A tryptophan on a strand of the target, a bacterial DUF7684 domain-containing protein, marks the binding site, which also includes other aromatic side chains and a helix bearing several aspartates. The binder is a helical minibinder of 75 residues. All structures and outcomes here are model predictions, and experiments might show different effects on binding.

Target sequence: MSDSVEYLHLEPGATPSPLDSRPFKAVVAVEADVSPQWQSLVSDWLVQSGCLYMMAWGQDCSSWDDSVDLANAKPFGLAGIPEDQFVMTTWHSDEPLAEVFWFSKHTASHPTVDLDRTLLLHISLKSQEQEFLRSYDEA

Starting binder sequence: NAIRELILLIKVRKALHNGDFPKDPKEFLKYLEKLKKEGYSSPVIFFVGQKYIKFLPRSQKDDFEKKTLEIINAN

Co-folded model of the target and the binder:
């Protein structure tokens, strides 16, 4: 309710701009074909930017679940991931995007970090900021 | 053990993808209790619960999450 939300449009292949490192949760809405290499780049960027919960929706969304899990684990190797840096991931393949927004607002949580910032990362050829923010608000 | 936990996450992901999981959340909570007894870390147990919770009706999600936290916080 008092959480902040931001929308970011990202075309496939684009280099995402640095964010501050404050913790956030992300809904990654995929509406375009992407290469595995670029998916990995974006996944690394999410984790390094402070994402602690990633909810994937859309095209091949379960592969984004895997990609972010790998990005989270890589820096820690055999040492294991510290609890405050452990990224939660889910994929949402059988429901509309509005249901994922509801999940983000009411269910997605981290066991040790309060997540009051939400990024709506829209991977697509065309921006839909007004529609996304309206749908998020109404969820 | 980080490797053991990674193997678990891969197996859980595959099972959930294939629909190979109990529909009754009480049965899944028993599985989470088993993971705790087997020494898996709290973030891994919570993570596994979060992957499952999306399949539950909205009315059951809060209770499931609270019970998951009870399992990981029990000493």
């Amino acid at each position: 309710m008092s959480d902040s939300v931001e929308y970011l449009h990202l075309e496939p292949g684009a280099t995402p701009s640095p964010l501050d490192s404050r913790p956030f949760k992300a809904v990654v809405a995929v509406e375009a074909d992407v290469s595995p290499q670029w998916q990995s780049l974006v996944s690394d960027w999410l984790v390094q930017s402070g994402c602690l919960y990633m909810m994937a929706w859309g095209q091949d969304c379960s592969s984004w679940d895997d990609s972010v899990d790998l990005a989270n684990a890589k820096p820690f190797g055999l040492a294991g991931i510290p609890e405050d840096q452990f990224v939660m991931t889910t994929w949402h393949s059988d429901e509309p995007l509005a249901e994922v927004f509801w999940f983000s607002k009411h269910t997605a949580s981290h066991p040790t970090v309060d997540l009051d910032r939400t990024l709506l990362l829209h991977i697509s050829l065309k921006s839909q900021e007004q529609e996304f923010l309206r749908s998020y608000d109404e969820a | 053990n980080a490797i053991r936990e990674l193997i678990l996450l891969i197996k859980v992901r595959k099972a959930l993808h294939n629909g190979d999981f109990p529909k009754d959340p009480k049965e899944f909570l028993k599985y989470l209790e088993k993971l705790k007894k087997e020494g898996y870390s709290s973030p891994v147990i919570f993570f596994v619960g979060q992957k499952y919770i999306k399949f539950l009706p909205r009315s059951q999600k809060d209770d499931f999450e609270k019970k998951t936290l009870e399992i990981i916080n029990a000493n």

At the start, binder Arg13, Leu16 and His17 in helix 1 and Lys54 in helix 3 gather around that tryptophan, target Trp91. Each step ranks one mutation against the working design, the best variant so far.

## Step 1: p.Val44Ala

The helix 3 mutation p.Val44Ala is predicted to weaken binding and is set aside. Alanine, like valine, rests against target Phe86, while the binder's N-terminus rearranges on the loop around target Leu78. These contacts do not clearly explain the loss.

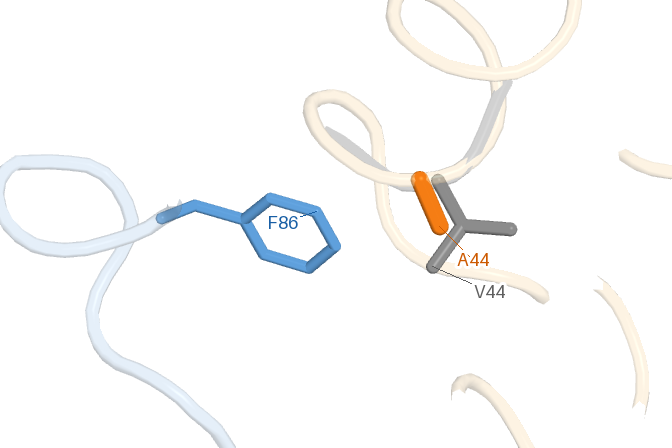
The p.Val44Ala site beside target Phe86, with the old side chain gray, the new one orange and the target blue. Only one of the repeated predictions is pictured each time, with dashes for its possible hydrogen bonds; a bond that most other predictions lack is treated as absent in the text.

## Step 2: p.Arg58Trp

With p.Arg58Trp in helix 4, the design is far less likely to bind, by the model, so arginine stays. Arginine forms a salt bridge with target Glu99 and lies against Trp102, whereas the variant cannot be placed reliably. Lost charge pairing or the bulky ring may be responsible.

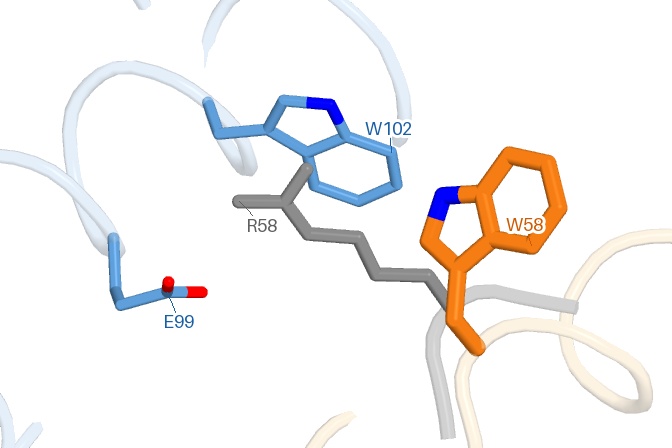
The p.Arg58Trp site with target Glu99 and Trp102.

## Step 3: p.Phe47Arg

In helix 3, p.Phe47Arg is predicted to weaken binding greatly and is dropped. Phenylalanine contacts target Phe86, Met88 and Thr89, but arginine yields no dependable complex. This largely nonpolar patch probably accommodates a long, charged side chain poorly.

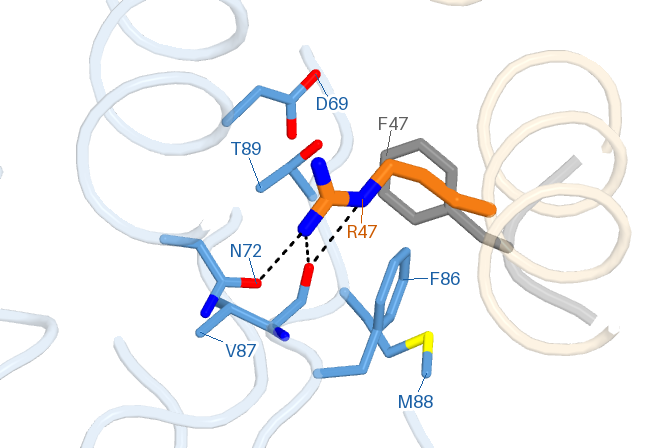
Target Phe86, Met88 and Thr89 around p.Phe47Arg.

## Step 4: p.Gln50Tyr

The model makes binding much less likely after p.Gln50Tyr, also in helix 3, and glutamine is retained. Glutamine lies against target Tyr53 and hydrogen-bonds to it. A rigid ring may not fit there, although the variant's placement is too uncertain to confirm this.

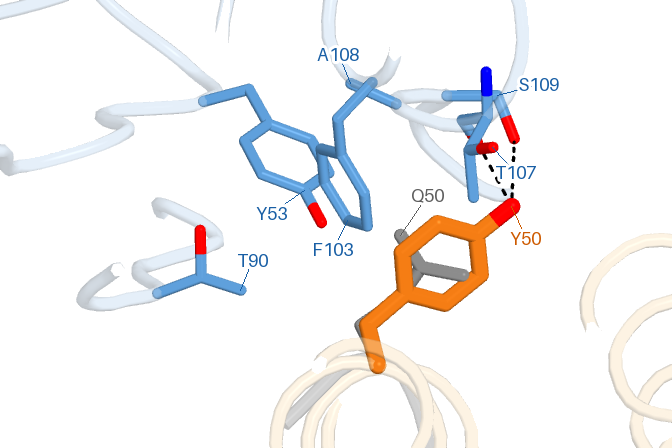
The p.Gln50Tyr site with target Tyr53, Phe103 and Ser109.

## Step 5: p.Lys61Arg

The helix 4 mutation p.Lys61Arg is predicted to strengthen binding greatly and enters the working design. Lysine touches target Trp102 and Thr107. Arginine leaves Trp102 but adds a hydrogen bond to Thr107, plausibly because its guanidinium group reaches farther and offers more donors. Contacts also shift at the binder's N-terminus, so this bond may not explain the whole gain.

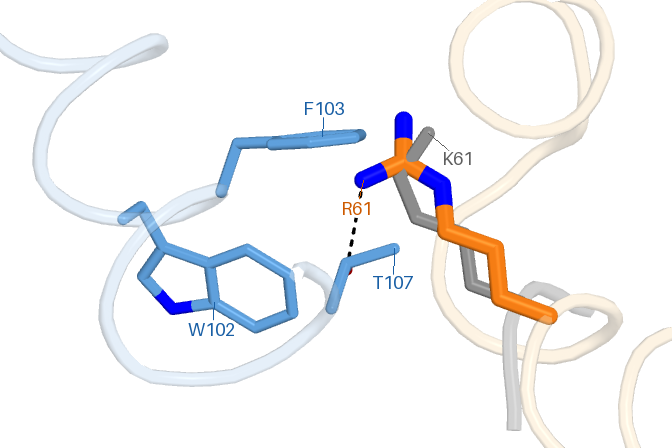
Target Trp102, Phe103 and Thr107 around p.Lys61Arg.

## Step 6: p.Ser42Arg

Adding p.Ser42Arg in helix 3 makes the design more likely to bind, by the model, and it is carried forward. Serine only grazes target Glu83, whereas the longer, positive arginine forms a salt bridge with it, the likely source of the gain. Binder Gln50 also acquires a hydrogen bond to the backbone of target Ser109.

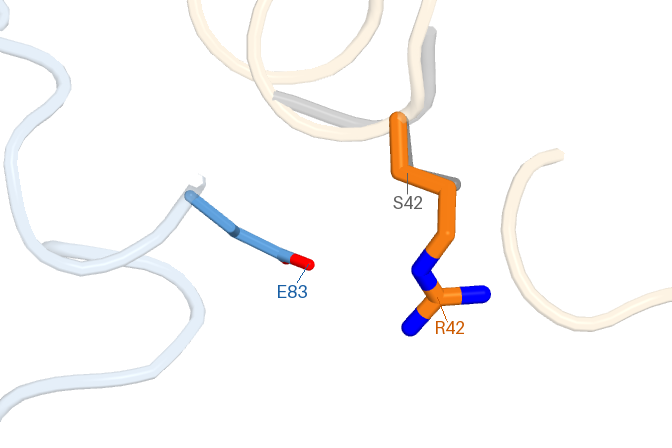
The p.Ser42Arg site with target Glu83.

## Step 7: p.Lys54Leu

Predicted binding weakens with p.Lys54Leu in helix 3, so lysine remains. Leucine touches target His92 and Phe103 but gives up lysine's contact with Trp91, and its side chain cannot hydrogen-bond to that residue's backbone. Binder Gln50 and Arg61 also lose their bonds to target Ser109 and Thr107, respectively, suggesting that lysine helps seat this region.

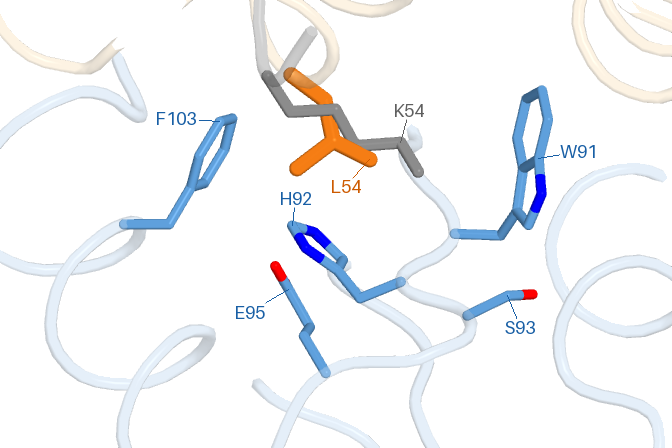
Target Trp91, His92 and Phe103 around p.Lys54Leu.

## Step 8: p.Val44Ala

Applied to the current working design, p.Val44Ala leaves predicted binding about the same and is not kept. Both side chains again meet target Phe86. The contrast with step 1 suggests that the cost of trimming valine depends on the rest of the binder.

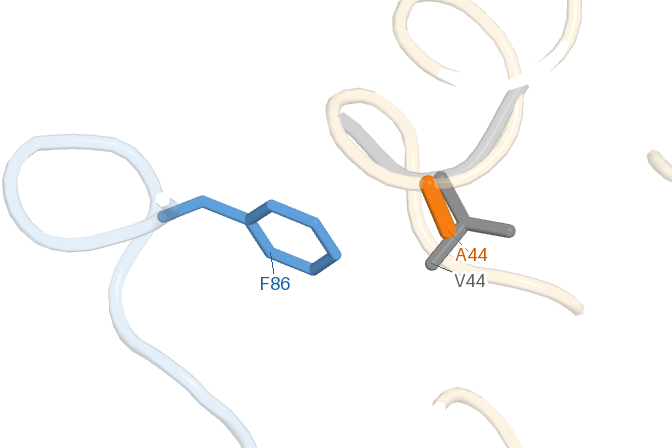
The p.Val44Ala site with target Phe86.

## Step 9: p.Glu65His

With p.Glu65His in helix 4, the design is about as likely to bind, by the model, and glutamate stays. Its hydrogen bond to target Ser109 gives way to a glancing contact. Meanwhile, binder Arg13 gains polar interactions with target Ser62 and Asp65, which complicates the comparison.

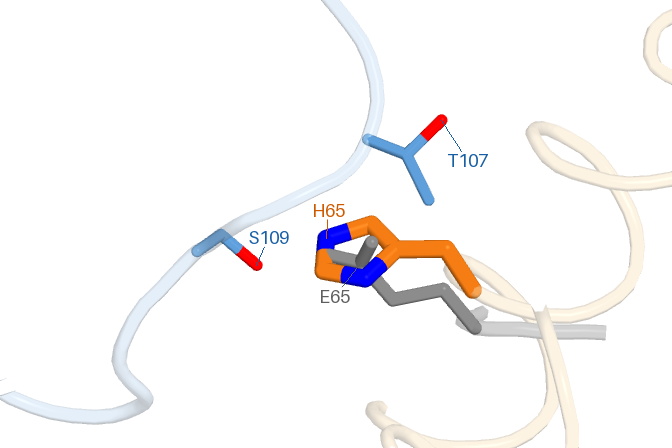
Target Thr107 and Ser109 near p.Glu65His.

## Step 10: p.Leu6Trp

The helix 1 mutation p.Leu6Trp has little predicted effect and is set aside. Leucine lies along target Asp69, Leu70 and Ala73, and tryptophan keeps only Asp69 and Ala73. The larger ring apparently finds little extra to engage on this helix.

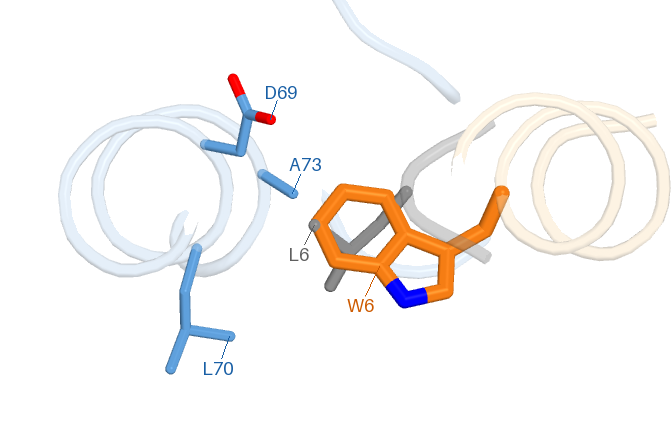
The p.Leu6Trp site with target Asp69, Leu70 and Ala73.

## Step 11: p.Phe47Ala

In helix 3, p.Phe47Ala is predicted to strengthen binding and joins the working design. Phenylalanine here touches target Asp69, Phe86, Met88 and Thr89, while alanine reaches only Met88. Binder Ile10 now meets target Asp66, and binder Lys51 settles against target Trp91 as binder His17 and Lys54 stop packing there. Removing the ring may relieve crowding and let the helices sit more favorably.

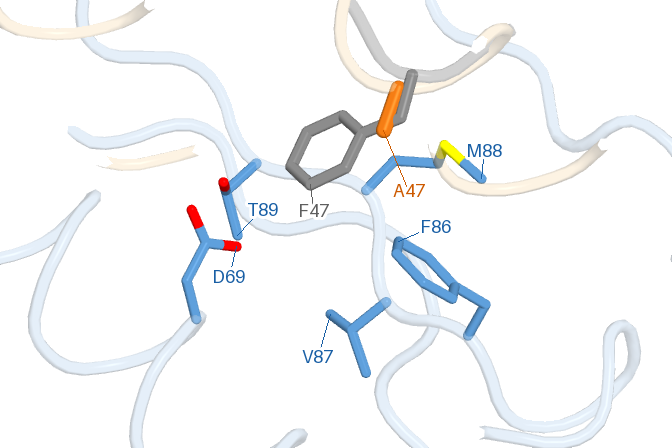
Target Asp69, Phe86, Met88 and Thr89 around p.Phe47Ala.

## Step 12: p.Glu65His

On the updated working design, p.Glu65His again makes no clear difference to predicted binding and is left out. The hydrogen bond to target Ser109 disappears, this time with no gains elsewhere, so it probably contributes little.

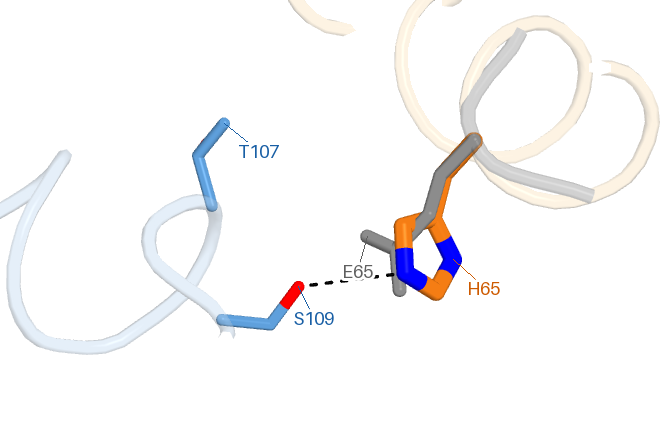
The p.Glu65His site with target Thr107 and Ser109.

## Step 13: p.Arg58Lys

Modelled binding holds steady with p.Arg58Lys, and arginine is retained. Lysine preserves both the salt bridge to target Glu99 and the contact with Trp102. Together with step 2, this suggests that a flexible, positive side chain suits this helix 4 position.

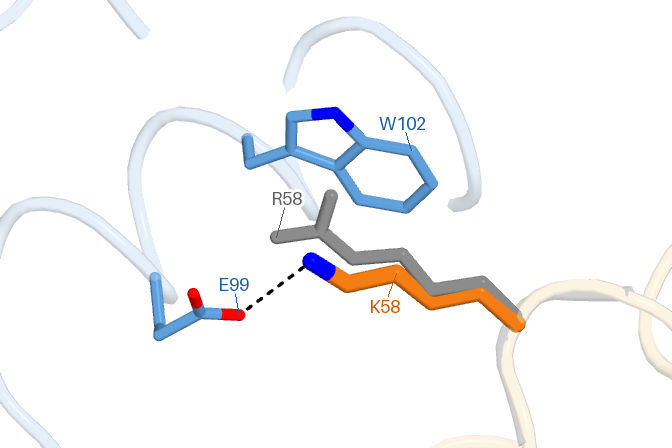
Target Glu99 and Trp102 near p.Arg58Lys.

## Step 14: p.Ile53Thr

The helix 3 mutation p.Ile53Thr is predicted to be roughly neutral and is not adopted. The smaller, more polar threonine keeps target Phe103 but loses Thr107. Binder Lys54 resumes packing against target Trp91, which may compensate.

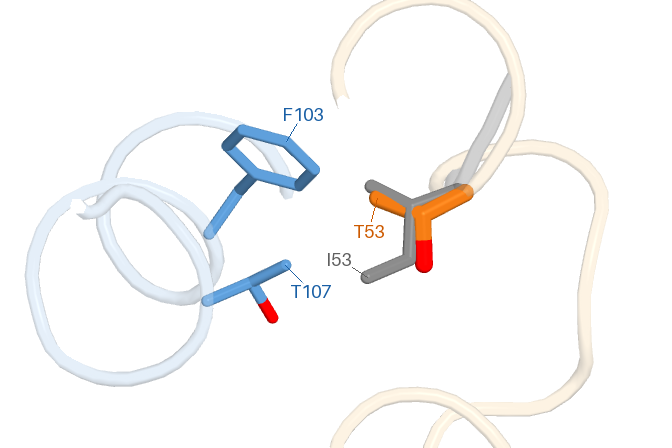
The p.Ile53Thr site with target Phe103 and Thr107.

## Step 15: p.Val44Met

By the model, p.Val44Met leaves the design about as likely to bind, so valine stays. Despite its length, methionine still contacts only target Phe86. Binder His17 returns to target Trp91 while binder Gln50 loses its bond to target Ser109, possibly an even trade.

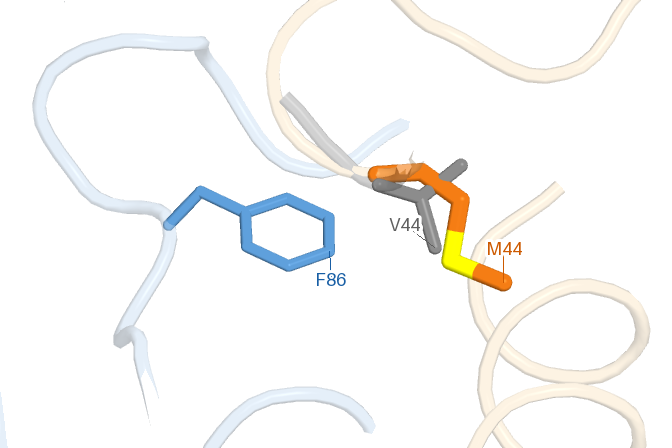
Target Phe86 beside p.Val44Met.

## Step 16: p.Arg13Lys

Predicted binding is essentially unchanged by p.Arg13Lys in helix 1, which is not kept. Lysine no longer touches target Ser62, but it retains the salt bridge to Asp66 and the contacts with Asp65 and Trp91. Either positive residue appears to suit this acidic patch.

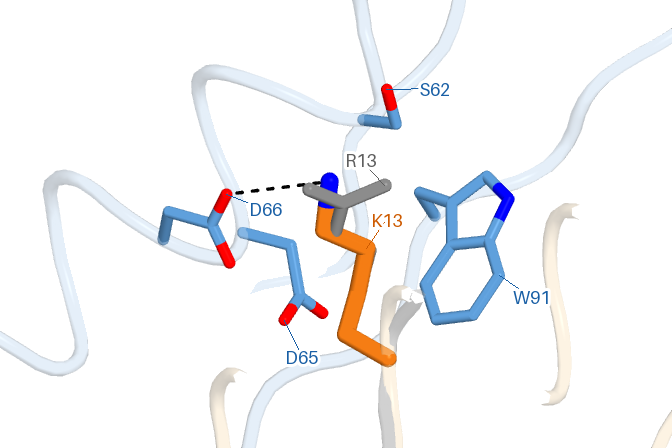
The p.Arg13Lys site with target Ser62, Asp65, Asp66 and Trp91.

## Step 17: p.Phe46Met

In helix 3, p.Phe46Met neither clearly strengthens nor weakens predicted binding, and phenylalanine remains. Methionine loses target His110 but still covers Met88, Ser109 and Pro111, while binder Arg61 loses its hydrogen bond to target Thr107. A flexible nonpolar chain seems able to stand in for the ring.

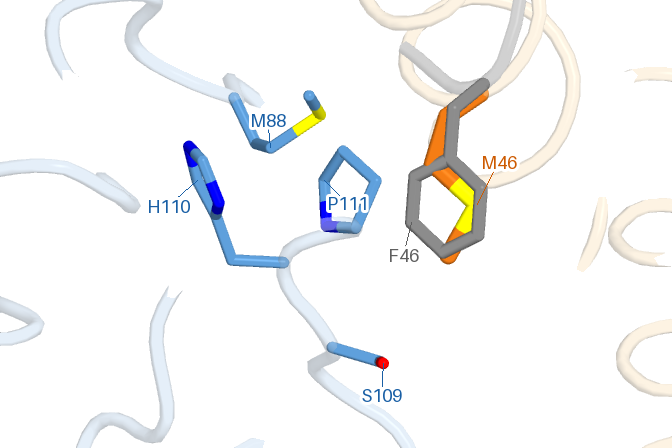
Target Met88, Ser109, His110 and Pro111 around p.Phe46Met.

## Step 18: p.Ala2His

With p.Ala2His at the start of helix 1, computed binding is about level, and alanine stays. Histidine hydrogen-bonds to the backbone of target Ala73 and spreads over the adjacent loop. However, the binder's main-chain hydrogen bonds to target Gly77 and Ala79 disappear, so gains and losses may cancel.

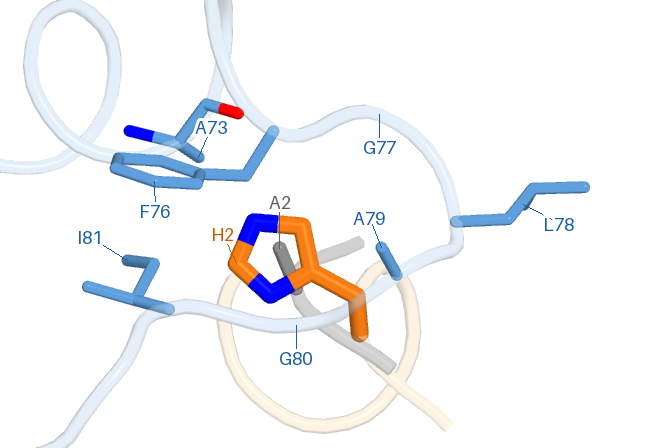
The p.Ala2His site with target Ala73 and Phe76 through Ile81.

## The final design and what the target favors

The highest-ranked design carries p.Ser42Arg, p.Phe47Ala and p.Lys61Arg. By the model, it is far more likely to bind than the start, and its interface is predicted with confidence.

Final binder sequence: NAIRELILLIKVRKALHNGDFPKDPKEFLKYLEKLKKEGYSRPVIFAVGQKYIKFLPRSQRDDFEKKTLEIINAN

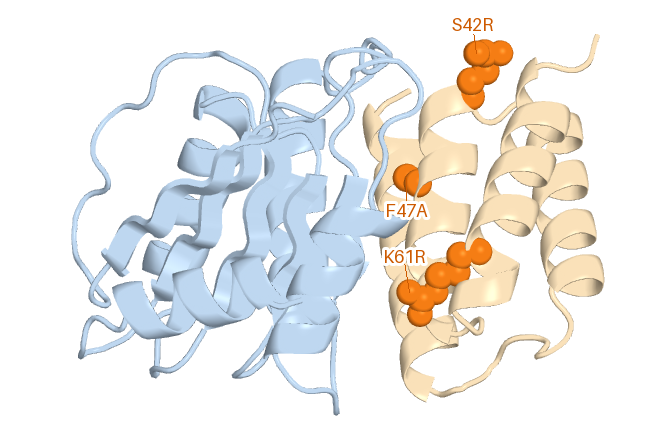
The final complex, with the target pale blue, the binder pale orange and the side chains changed by p.Ser42Arg, p.Phe47Ala and p.Lys61Arg as orange spheres.

The predictions favor long, positive binder side chains facing the target's acidic residues: arginine at 42 for Glu83, and arginine or lysine at 13 for Asp66 and at 58 for Glu99. Binder Lys51 pairs with target Asp65 and Asp69, though no mutation tests it. Hydrogen-bond donors are also preferred, with binder Gln50 at target Tyr53, binder Lys54 at the backbone of target Trp91, and binder Arg61 at target Thr107.

Against target Met88, the model prefers a small residue at binder position 47 and accepts phenylalanine or methionine at 46. Binder positions 2, 6, 53 and 65 tolerate the replacements tried, as does 44, except for alanine in the starting design. The predictions argue against leucine at 54, and most strongly against arginine at 47, tyrosine at 50 and tryptophan at 58.